Substitutions in a helical minibinder against a DtxR family repressor

The target was a DtxR family iron (metal) dependent repressor from Natronococcus, possibly a single domain of it: MTTVAMEDYLKAIYHGQQETDGRVQTSAVAAHLGVSLPSVSAMFRRLEHRGLVEHQKYRGVTLTAEGQQIAVETVRHCLLLEAYLTKFLDHPDQAAHKEADQLEHHISEKFAEQIRDALDDQ

The starting binder was this 91-residue miniprotein: SLPEALKSPAGRRALRRHRRDTRDMKRRYRVMIKKAKRQLRKAQRRLRRLLREYRAGDDTPRLRRKIAHTRATIQFHQGFIQLLKDLIANA

In silico complex, binder last:
């Protein structure tokens, strides 16, 4: 039941955690995604109700284990698509990440594994 | 609501941006489909060559692995092409 928007937020929180002590502020996510502070606050509450983040009073949010699993999987799909676009389709490197970022929400795990298998044959 | 948004200059600008972005996305995806179709045709030609070797009695484990891998490559390009076609159709 995870929407495209939820996955974008989880990925943004995941990346933000790598650059901090593990806590990510509403403002950091708003800046990263280019959305309003109220929108981010509303989404954080929705994610918390679904058990994907833990809201920290005065300290932002952290991912739960489930939230992190979804974020990591989304990142993995992005990396595999990026490799497919550059290696098999000769897509420019600068554009490949942007296209992969758009497509990552739409691939199945079966398709992602097929990409990985094809790349590992090298 | 959507009708009210279309009555404002800001709402009309947002709709124009969305329509342009959709057209640009479709154009980019069509380019990727063309590229993936070229790769698909290459894999199909390779499969035909490998199957000719197999029918000629060259049935080795190595040849079987090549055939299986080439079939998987075909399915993978076909799946990507279909994904992009569906995204274009739904936009």
């Amino acid at each position: 039941m995870t929407t495209v928007a939820m996955e974008d937020y989880l990925k943004a929180i995941y990346h933000g955690q790598q650059e901090t002590d593990g806590r990510v502020q509403t403002s950091a996510v708003a800046a990263h995604l280019g959305v309003s502070l109220p929108s981010v606050s509303a989404m954080f509450r929705r994610l918390e109700h679904r058990g994907l983040v833990e809201h920290q009073k005065y300290r932002g949010v952290t991912l739960t284990a489930e939230g992190q699993q979804i974020a990591v999987e989304t990142v993995r799909h992005c990396l595999l698509l990026e490799a497919y676009l550059t290696k098999f389709l000769d897509h420019p490197d600068q554009a490949a990440h942007k296209e992969a970022d758009q497509l990552e929400h739409h691939i199945s795990e079966k398709f992602a594994e097929q990409i990985r298998d094809a790349l590992d044959d090298q | 609501s959507l009708p009210e948004a279309l009555k404002s200059p800001a709402g009309r600008r947002a709709l124009r941006r969305h329509r342009r972005d959709t057209r640009d996305m479709k154009r980019r995806y069509r380019v990727m489909i063309k590229k993936a179709k070229r790769q698909l045709r290459k894999a199909q030609r390779r499969l035909r060559r490998l199957l000719r070797e197999y029918r000629a009695g060259d049935d080795t484990p190595r040849l079987r692995r090549k055939i299986a891998h080439t079939r998987a490559t075909i399915q993978f390009h076909q799946g990507f092409i279909q994904l992009l076609k569906d995204l274009i159709a739904n936009a």

The site on the target had a largely hydrophobic middle, made of the helical residues Leu81, Tyr84, Leu85, Phe88, Leu89, Leu103, Phe111, Ile115 and Ala118. It also took in the polar helical residues Glu99, Gln102, Gln114 and Asp117, and loops carrying His91, His106, Ile107, Asp120, Asp121 and Gln122. The binder faced this surface with its second and third helices.

All structures and changes in binding described here were computed, and none was measured. Each design carried one substitution and was compared with the parent, meaning the best design up to that point.

1. The first design changed arginine 28 to histidine in the binder's second helix. Arg28 lay against the target's Glu99 and formed a salt bridge with it. The substitution was predicted to be deleterious, and the complex could not be modelled with confidence. Histidine is shorter than arginine and mostly uncharged at neutral pH, so it probably could not keep the ion pair.

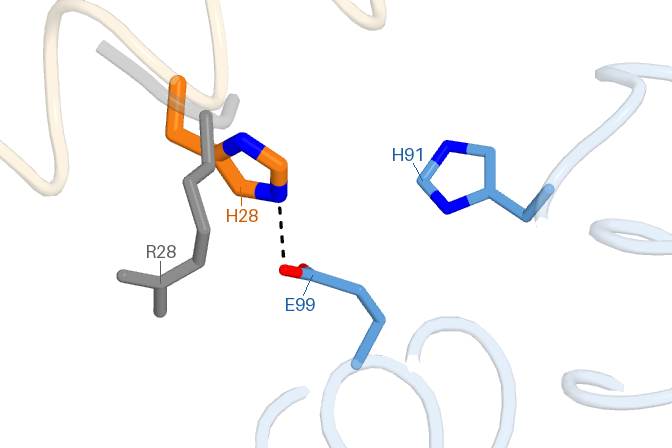
Arginine 28 to histidine near the target's His91 and Glu99, with the old side chain in gray, the new one in orange and target residues in blue. Here and below, any dashes link polar atoms that lie close in one sampled model; the discussion ignores those that don't recur across predictions.

2. Further along the same helix, alanine 36 was changed to glycine. The alanine's methyl group only grazed the target's Tyr84 and Leu89. The prediction was deleterious, with no reliable placement of the binder. So little contact hardly explains the loss, but glycine tends to destabilize helices and may have loosened this one.

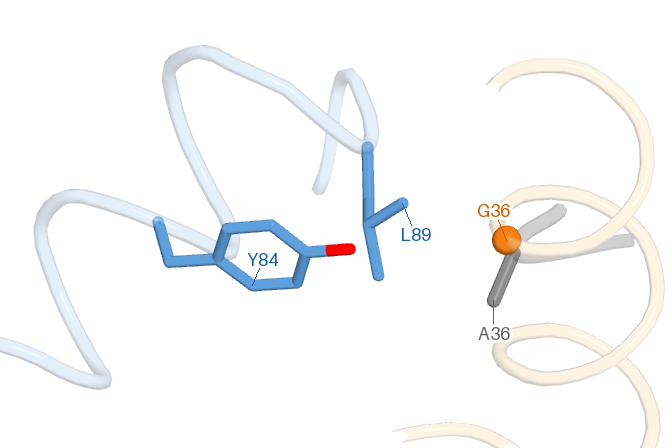
Alanine 36 to glycine, shown with the target's Tyr84 and Leu89.

3. In the binder's third helix, phenylalanine 76 was changed to arginine. Its ring rested on the target's Tyr84, Phe88, Phe111, Gln114, Ile115 and Ala118. This was predicted to be neutral, and the parent was kept. Arg76 still reached Tyr84, Phe111, Gln114 and Ile115. Elsewhere, binder Arg28 gained a hydrogen bond to target Gln102, binder Lys35 traded packing on target Leu89 for a hydrogen bond to His91, and binder Ala36 settled against that leucine. Binder Gln39 lost its hold on target Phe88. Arginine's aliphatic stem could apparently stand in for the ring, which suggested that an aromatic group was not essential here.

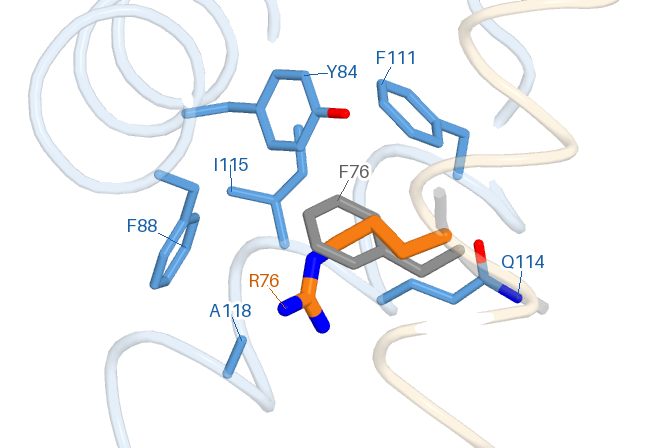
Phenylalanine 76 to arginine among the target's Tyr84, Phe88, Phe111, Gln114, Ile115 and Ala118.

4. One helical turn away, phenylalanine 80 was changed to leucine. Phe80 sat in the middle of the hydrophobic patch, against the target's Tyr84, Leu85, Leu89, Leu103 and Phe111. The predicted effect was strongly deleterious, and no dependable model of the complex emerged. Leucine is also hydrophobic, so the likely problem was shape: its short, forked side chain may have fitted poorly where a flat ring had lain.

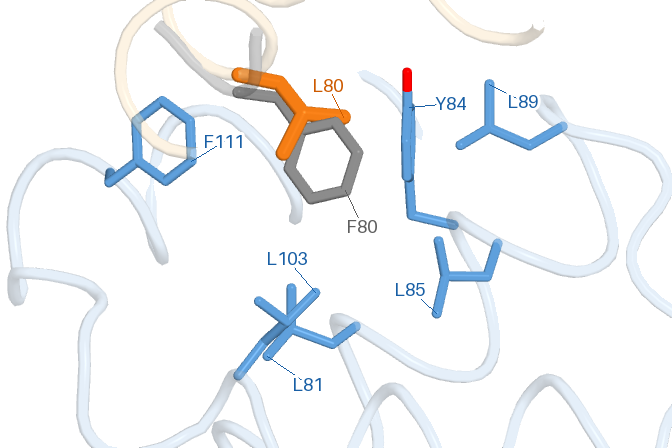
Phenylalanine 80 to leucine, with the target's Leu81, Tyr84, Leu85, Leu89, Leu103 and Phe111.

5. The next design changed phenylalanine 76 to tryptophan, replacing the ring that lay between the target's Tyr84, Phe88, Phe111 and the stretch from Gln114 to Ala118. It was predicted to be deleterious, and the binding geometry became uncertain. The wide, rigid indole may have needed more room than this spot offered, whereas arginine could bend to fit.

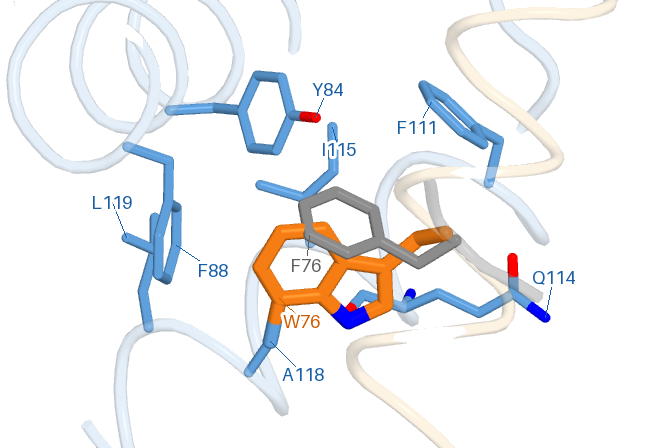
Phenylalanine 76 to tryptophan beside the target's Tyr84, Phe88, Phe111, Gln114, Ile115 and Ala118.

6. Back on the binder's second helix, glutamine 39 was changed to arginine. Gln39 leaned on the target's Phe88 and hydrogen-bonded to its backbone. This substitution came out as deleterious in the prediction, without a trustworthy docked structure. A longer, charged side chain may have been awkward beside Phe88. Loss of the hydrogen bond alone was an unlikely cause, since design 3 had lost it at no net cost.

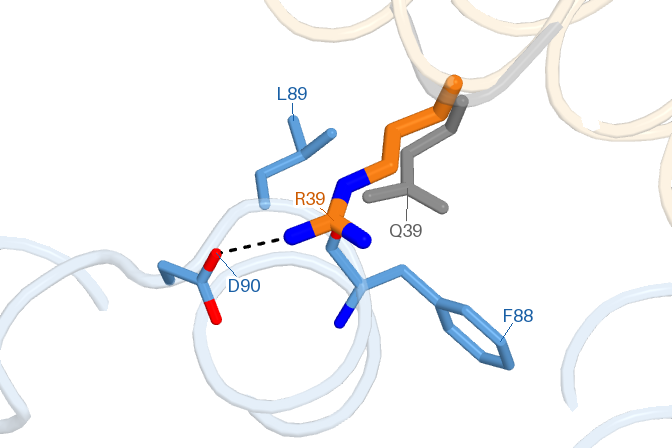
Glutamine 39 to arginine near the target's Phe88, Leu89 and Asp90.

7. Here phenylalanine 80 was changed to tryptophan, again at the binder position enclosed by the target's Tyr84, Leu85, Leu89, Leu103 and Phe111. A strongly deleterious effect was predicted, and the binder could not be placed with any certainty. The larger ring system probably overfilled the pocket and held the helix away from the target.

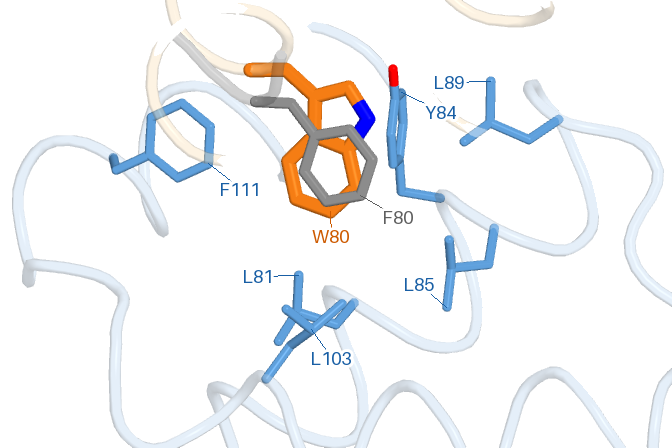
Phenylalanine 80 to tryptophan, surrounded by the target's Leu81, Tyr84, Leu85, Leu89, Leu103 and Phe111.

8. On the binder's third helix, glutamine 75 was changed to isoleucine. The glutamine made only glancing contact with the target's Gln114. The change was predicted to be deleterious and left the arrangement of the complex in doubt. The contacts did not explain this, although a beta-branched hydrophobic residue is generally a poor match for a helical position next to a polar partner.

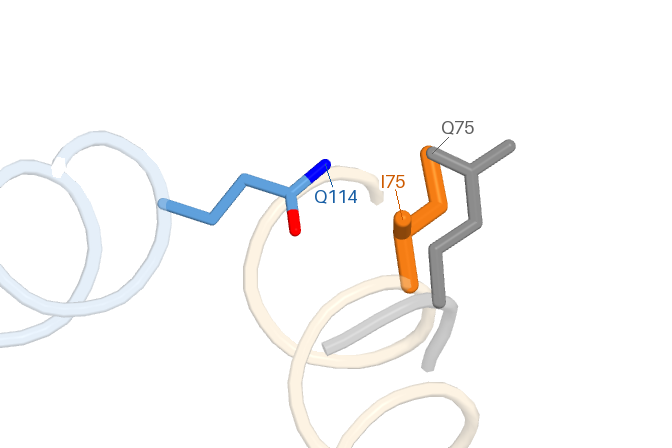
Glutamine 75 to isoleucine opposite the target's Gln114.

9. Changing phenylalanine 80 to tyrosine added a hydroxyl to the ring that contacted the target's Tyr84, Leu85, Leu89, Leu103 and Phe111. This was predicted to be strongly deleterious, and again there was no credible bound structure. The hydroxyl lengthens the side chain and needs a hydrogen-bonding partner, so it was probably hard to bury among these mostly nonpolar neighbours.

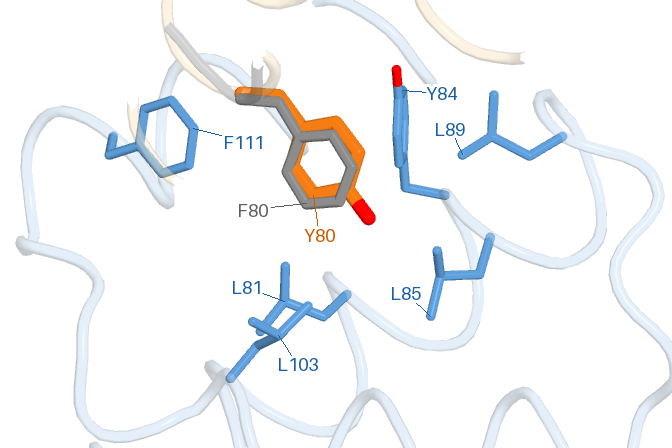
Phenylalanine 80 to tyrosine, with the target's Leu81, Tyr84, Leu85, Leu89, Leu103 and Phe111.

10. In the binder's second helix, methionine 32 was changed to isoleucine. Met32 rested on the target's His91. The substitution was predicted to be beneficial, and this design became the parent. Ile32 kept the His91 contact and also reached the target's Leu85 and Glu99. Binder Arg28 gained a hydrogen bond to target Gln102, though it also came near the like-charged Lys98, and binder Lys35 hydrogen-bonded to target His91. Binder residues Gln39 and Phe76 both drew away from target Phe88. The compact, branched side chain may have filled the space near His91 more snugly and let the helix reseat.

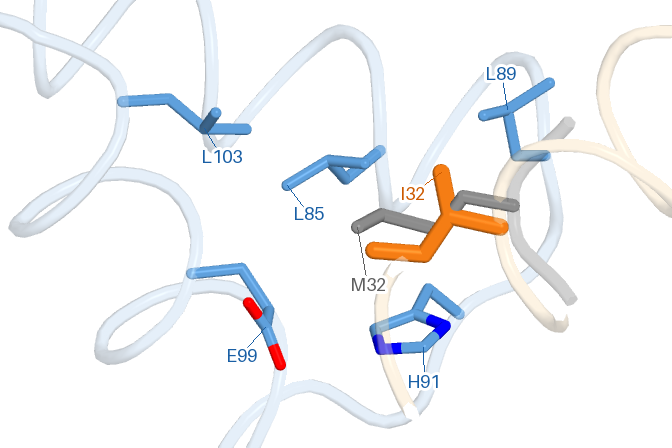
Methionine 32 to isoleucine among the target's Leu85, Leu89, His91, Glu99 and Leu103.

11. With Ile32 in place, alanine 36 was changed to phenylalanine. In this parent the binder's alanine sat directly against the target's Leu89. The prediction was strongly deleterious, and no convincing complex was obtained. There was probably no room for a ring at such close range. Taken with the glycine result, this suggested that the position suited a small, helix-favoring residue.

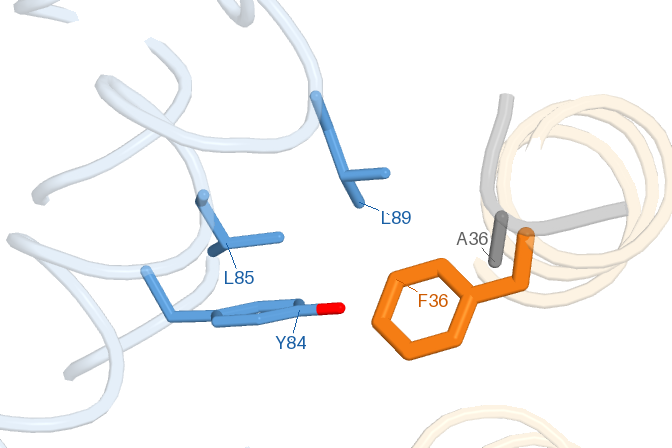
Alanine 36 to phenylalanine next to the target's Tyr84, Leu85 and Leu89.

12. This design changed phenylalanine 76 to alanine, removing a binder ring that now touched the target's Tyr84, Phe111, Gln114 and Ile115. It was predicted to be beneficial, and Ala76 was carried forward with Ile32. The alanine only brushed those residues and Ala118, but its neighbours made new contacts. Binder Ala72 met target Asp117, binder Thr73 met target Phe88, and binder His69 moved its hydrogen bond from target Asp121 to the backbone of Ala118. Binder Arg28 was no longer close to target Lys98, while binder Ile32 lost contact with target Leu85. The ring may have been acting as a spacer, so that removing it let the third helix lie closer.

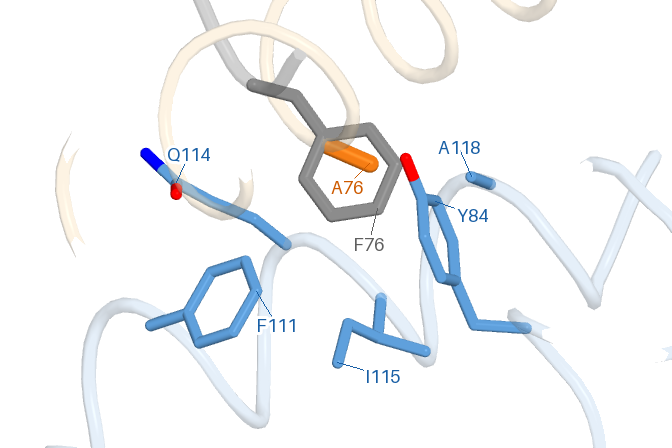
Phenylalanine 76 to alanine, with the target's Tyr84, Phe111, Gln114, Ile115 and Ala118.

13. At the adjacent binder position, histidine 77 was changed to phenylalanine. His77 hydrogen-bonded to the target's Tyr84 and lay against both that residue and Phe88. The substitution was predicted to be strongly deleterious, with no well-defined binding mode. Phenylalanine retains a flat ring but has no nitrogen to pair with the tyrosine, so the hydrogen bond was probably important. The slightly larger ring may also have contributed.

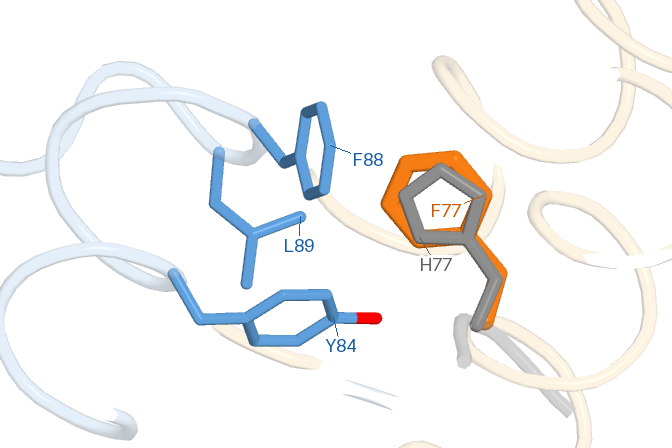
Histidine 77 to phenylalanine beside the target's Tyr84, Phe88 and Leu89.

14. Further down the binder's third helix, leucine 83 was changed to valine. Leu83 touched the target's His106 and Phe111. The predicted effect was neutral, so the parent stood. The shorter Val83 kept Phe111 but no longer reached His106. That contact seemed to be worth little from this position, perhaps because binder Leu87 also covered the histidine.

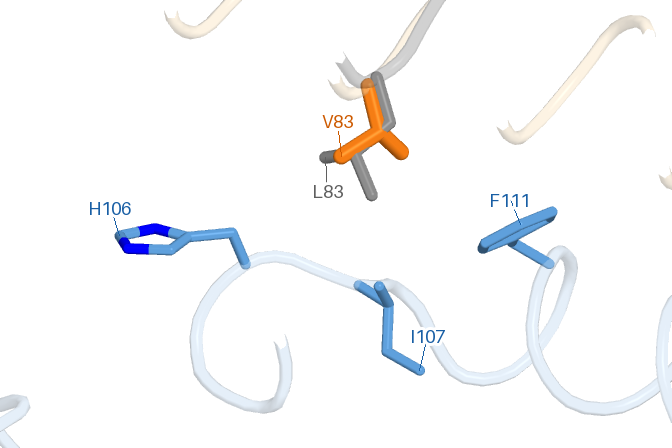
Leucine 83 to valine near the target's His106, Ile107 and Phe111.

15. Next, alanine 76 was changed to tryptophan. The binder's alanine had been in only light contact with the target's Tyr84, Phe111, Gln114, Ile115 and Ala118. A strongly deleterious result was predicted. Trp76 pressed on Tyr84, Phe88, Gln114 and Ala118, and binder Ile32 regained target Leu85. However, the binder lost the contacts that had come with alanine: His69 to the target's Ala118 backbone, Ala72 to Asp117 and Thr73 to Phe88. This supported the spacer idea, with a bulky residue making contacts of its own at its neighbours' expense.

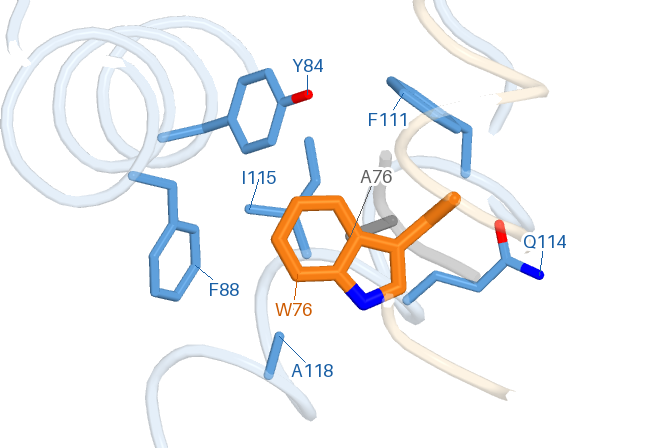
Alanine 76 to tryptophan among the target's Tyr84, Phe88, Phe111, Gln114, Ile115 and Ala118.

16. In the binder carrying Ile32 and Ala76, phenylalanine 80 was changed to methionine. The ring here contacted the target's Leu81, Tyr84, Leu85, Leu89, Leu103 and Phe111. This was predicted to be beneficial, and the design became the new parent. Met80 itself packed only on Tyr84 and Phe111, but the binder's second helix gained contacts: Tyr29 with the target's Glu99, Ile32 with Leu85 and Lys35 with Leu89. A flexible, unbranched side chain may have adapted to the pocket in a way that leucine and the rings could not, letting the neighbouring helix settle in. Leucine, tryptophan and tyrosine had been tested in the starting binder, though, so the background may also have mattered.

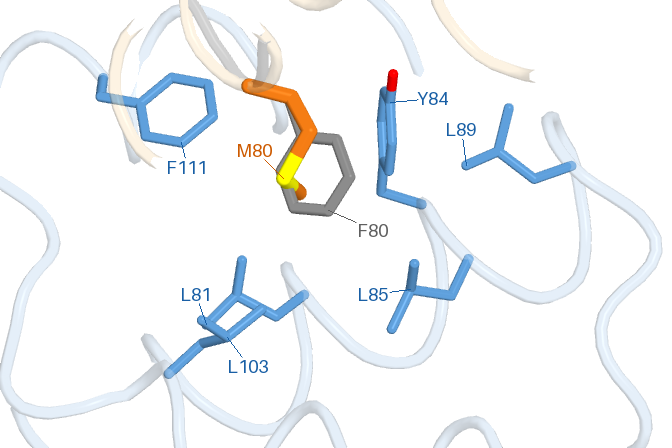
Phenylalanine 80 to methionine, with the target's Leu81, Tyr84, Leu85, Leu89, Leu103 and Phe111.

17. From that parent, leucine 83 was changed to phenylalanine, at the binder position touching the target's His106 and Phe111. The prediction was neutral, and leucine was retained. Phe83 kept both contacts and extended to the target's Leu103 and Ile107, while binder Tyr29 lost its contact with target Glu99. With valine also tolerated, this position appeared to accept hydrophobic residues of quite different sizes without rewarding extra bulk.

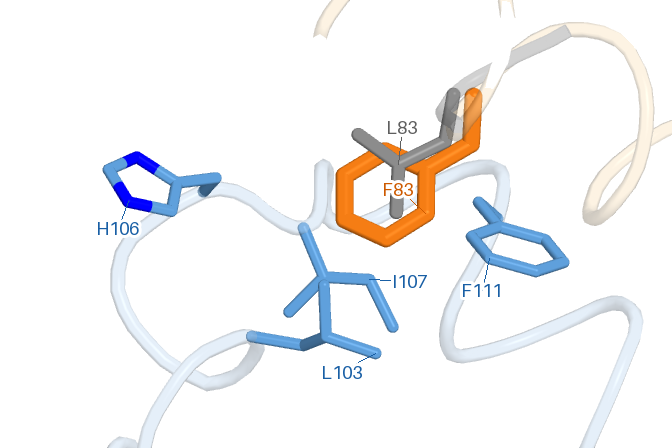
Leucine 83 to phenylalanine beside the target's Leu103, His106, Ile107 and Phe111.

18. In the binder's second helix, tyrosine 29 was changed to phenylalanine. Tyr29 lay against the target's Glu99 and Leu103. Removing the hydroxyl was predicted to be neutral, leaving the parent unchanged. Phe29 stayed on Leu103 but lost Glu99, against which binder Arg28 now packed. The hydroxyl therefore seemed dispensable, with the ring probably providing the useful contact.

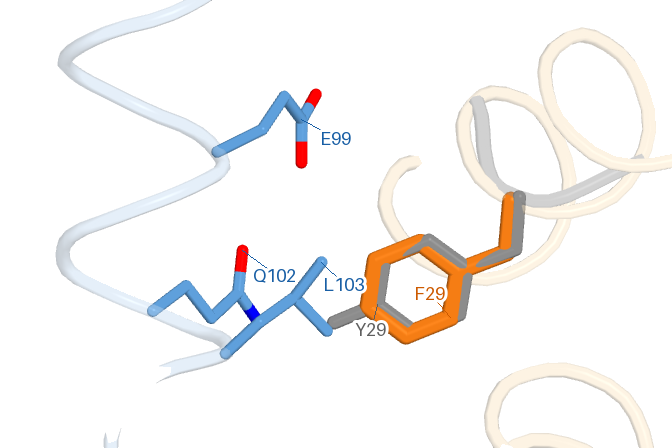
Tyrosine 29 to phenylalanine near the target's Glu99, Gln102 and Leu103.

The best design overall was design 16, which combined methionine 32 to isoleucine, phenylalanine 76 to alanine and phenylalanine 80 to methionine. It was predicted to bind far better than the starting binder, and its interface was modelled with confidence.

Its sequence was: SLPEALKSPAGRRALRRHRRDTRDMKRRYRVIIKKAKRQLRKAQRRLRRLLREYRAGDDTPRLRRKIAHTRATIQAHQGMIQLLKDLIANA

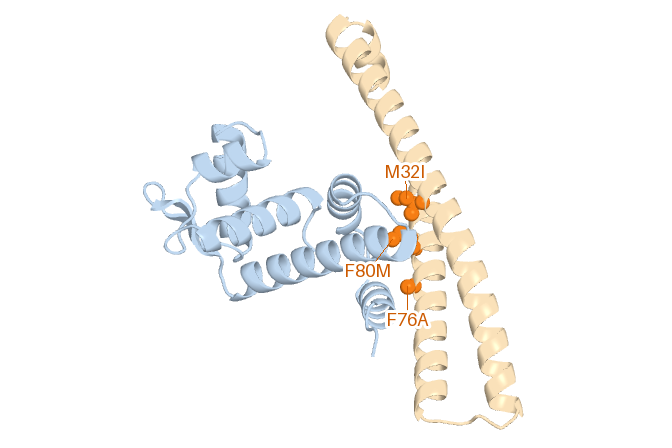
The whole final complex, with the target in pale blue, the binder in pale orange and the side chains that differ from the start as orange spheres.

For this target, the predictions favored a binder whose two helices lay close against the hydrophobic patch. On the third helix, that meant a flexible, nonpolar methionine at 80 against the target's Tyr84 and Phe111, a histidine at 77 to hydrogen-bond with Tyr84, and a small alanine at 76. These were flanked by binder His69, bonded to the target's Ala118 backbone, and by binder Leu84 and Leu87 on the target's Leu103 and His106. On the second helix, they favored a compact isoleucine at 32 against the target's Leu85 and His91, an arginine at 28 to pair with Glu99, and an alanine at 36. Binder position 29 accepted either aromatic residue tried, and 83 accepted small or large hydrophobic ones.

The substitutions to avoid, by the same predictions, were tryptophan at binder position 76; leucine, tyrosine or tryptophan at 80; glycine or phenylalanine at 36; histidine at 28; phenylalanine at 77; arginine at 39; and isoleucine at 75. In the middle of this site, the models favored side chains that let their neighbours reach the target over larger ones that touched more of it themselves.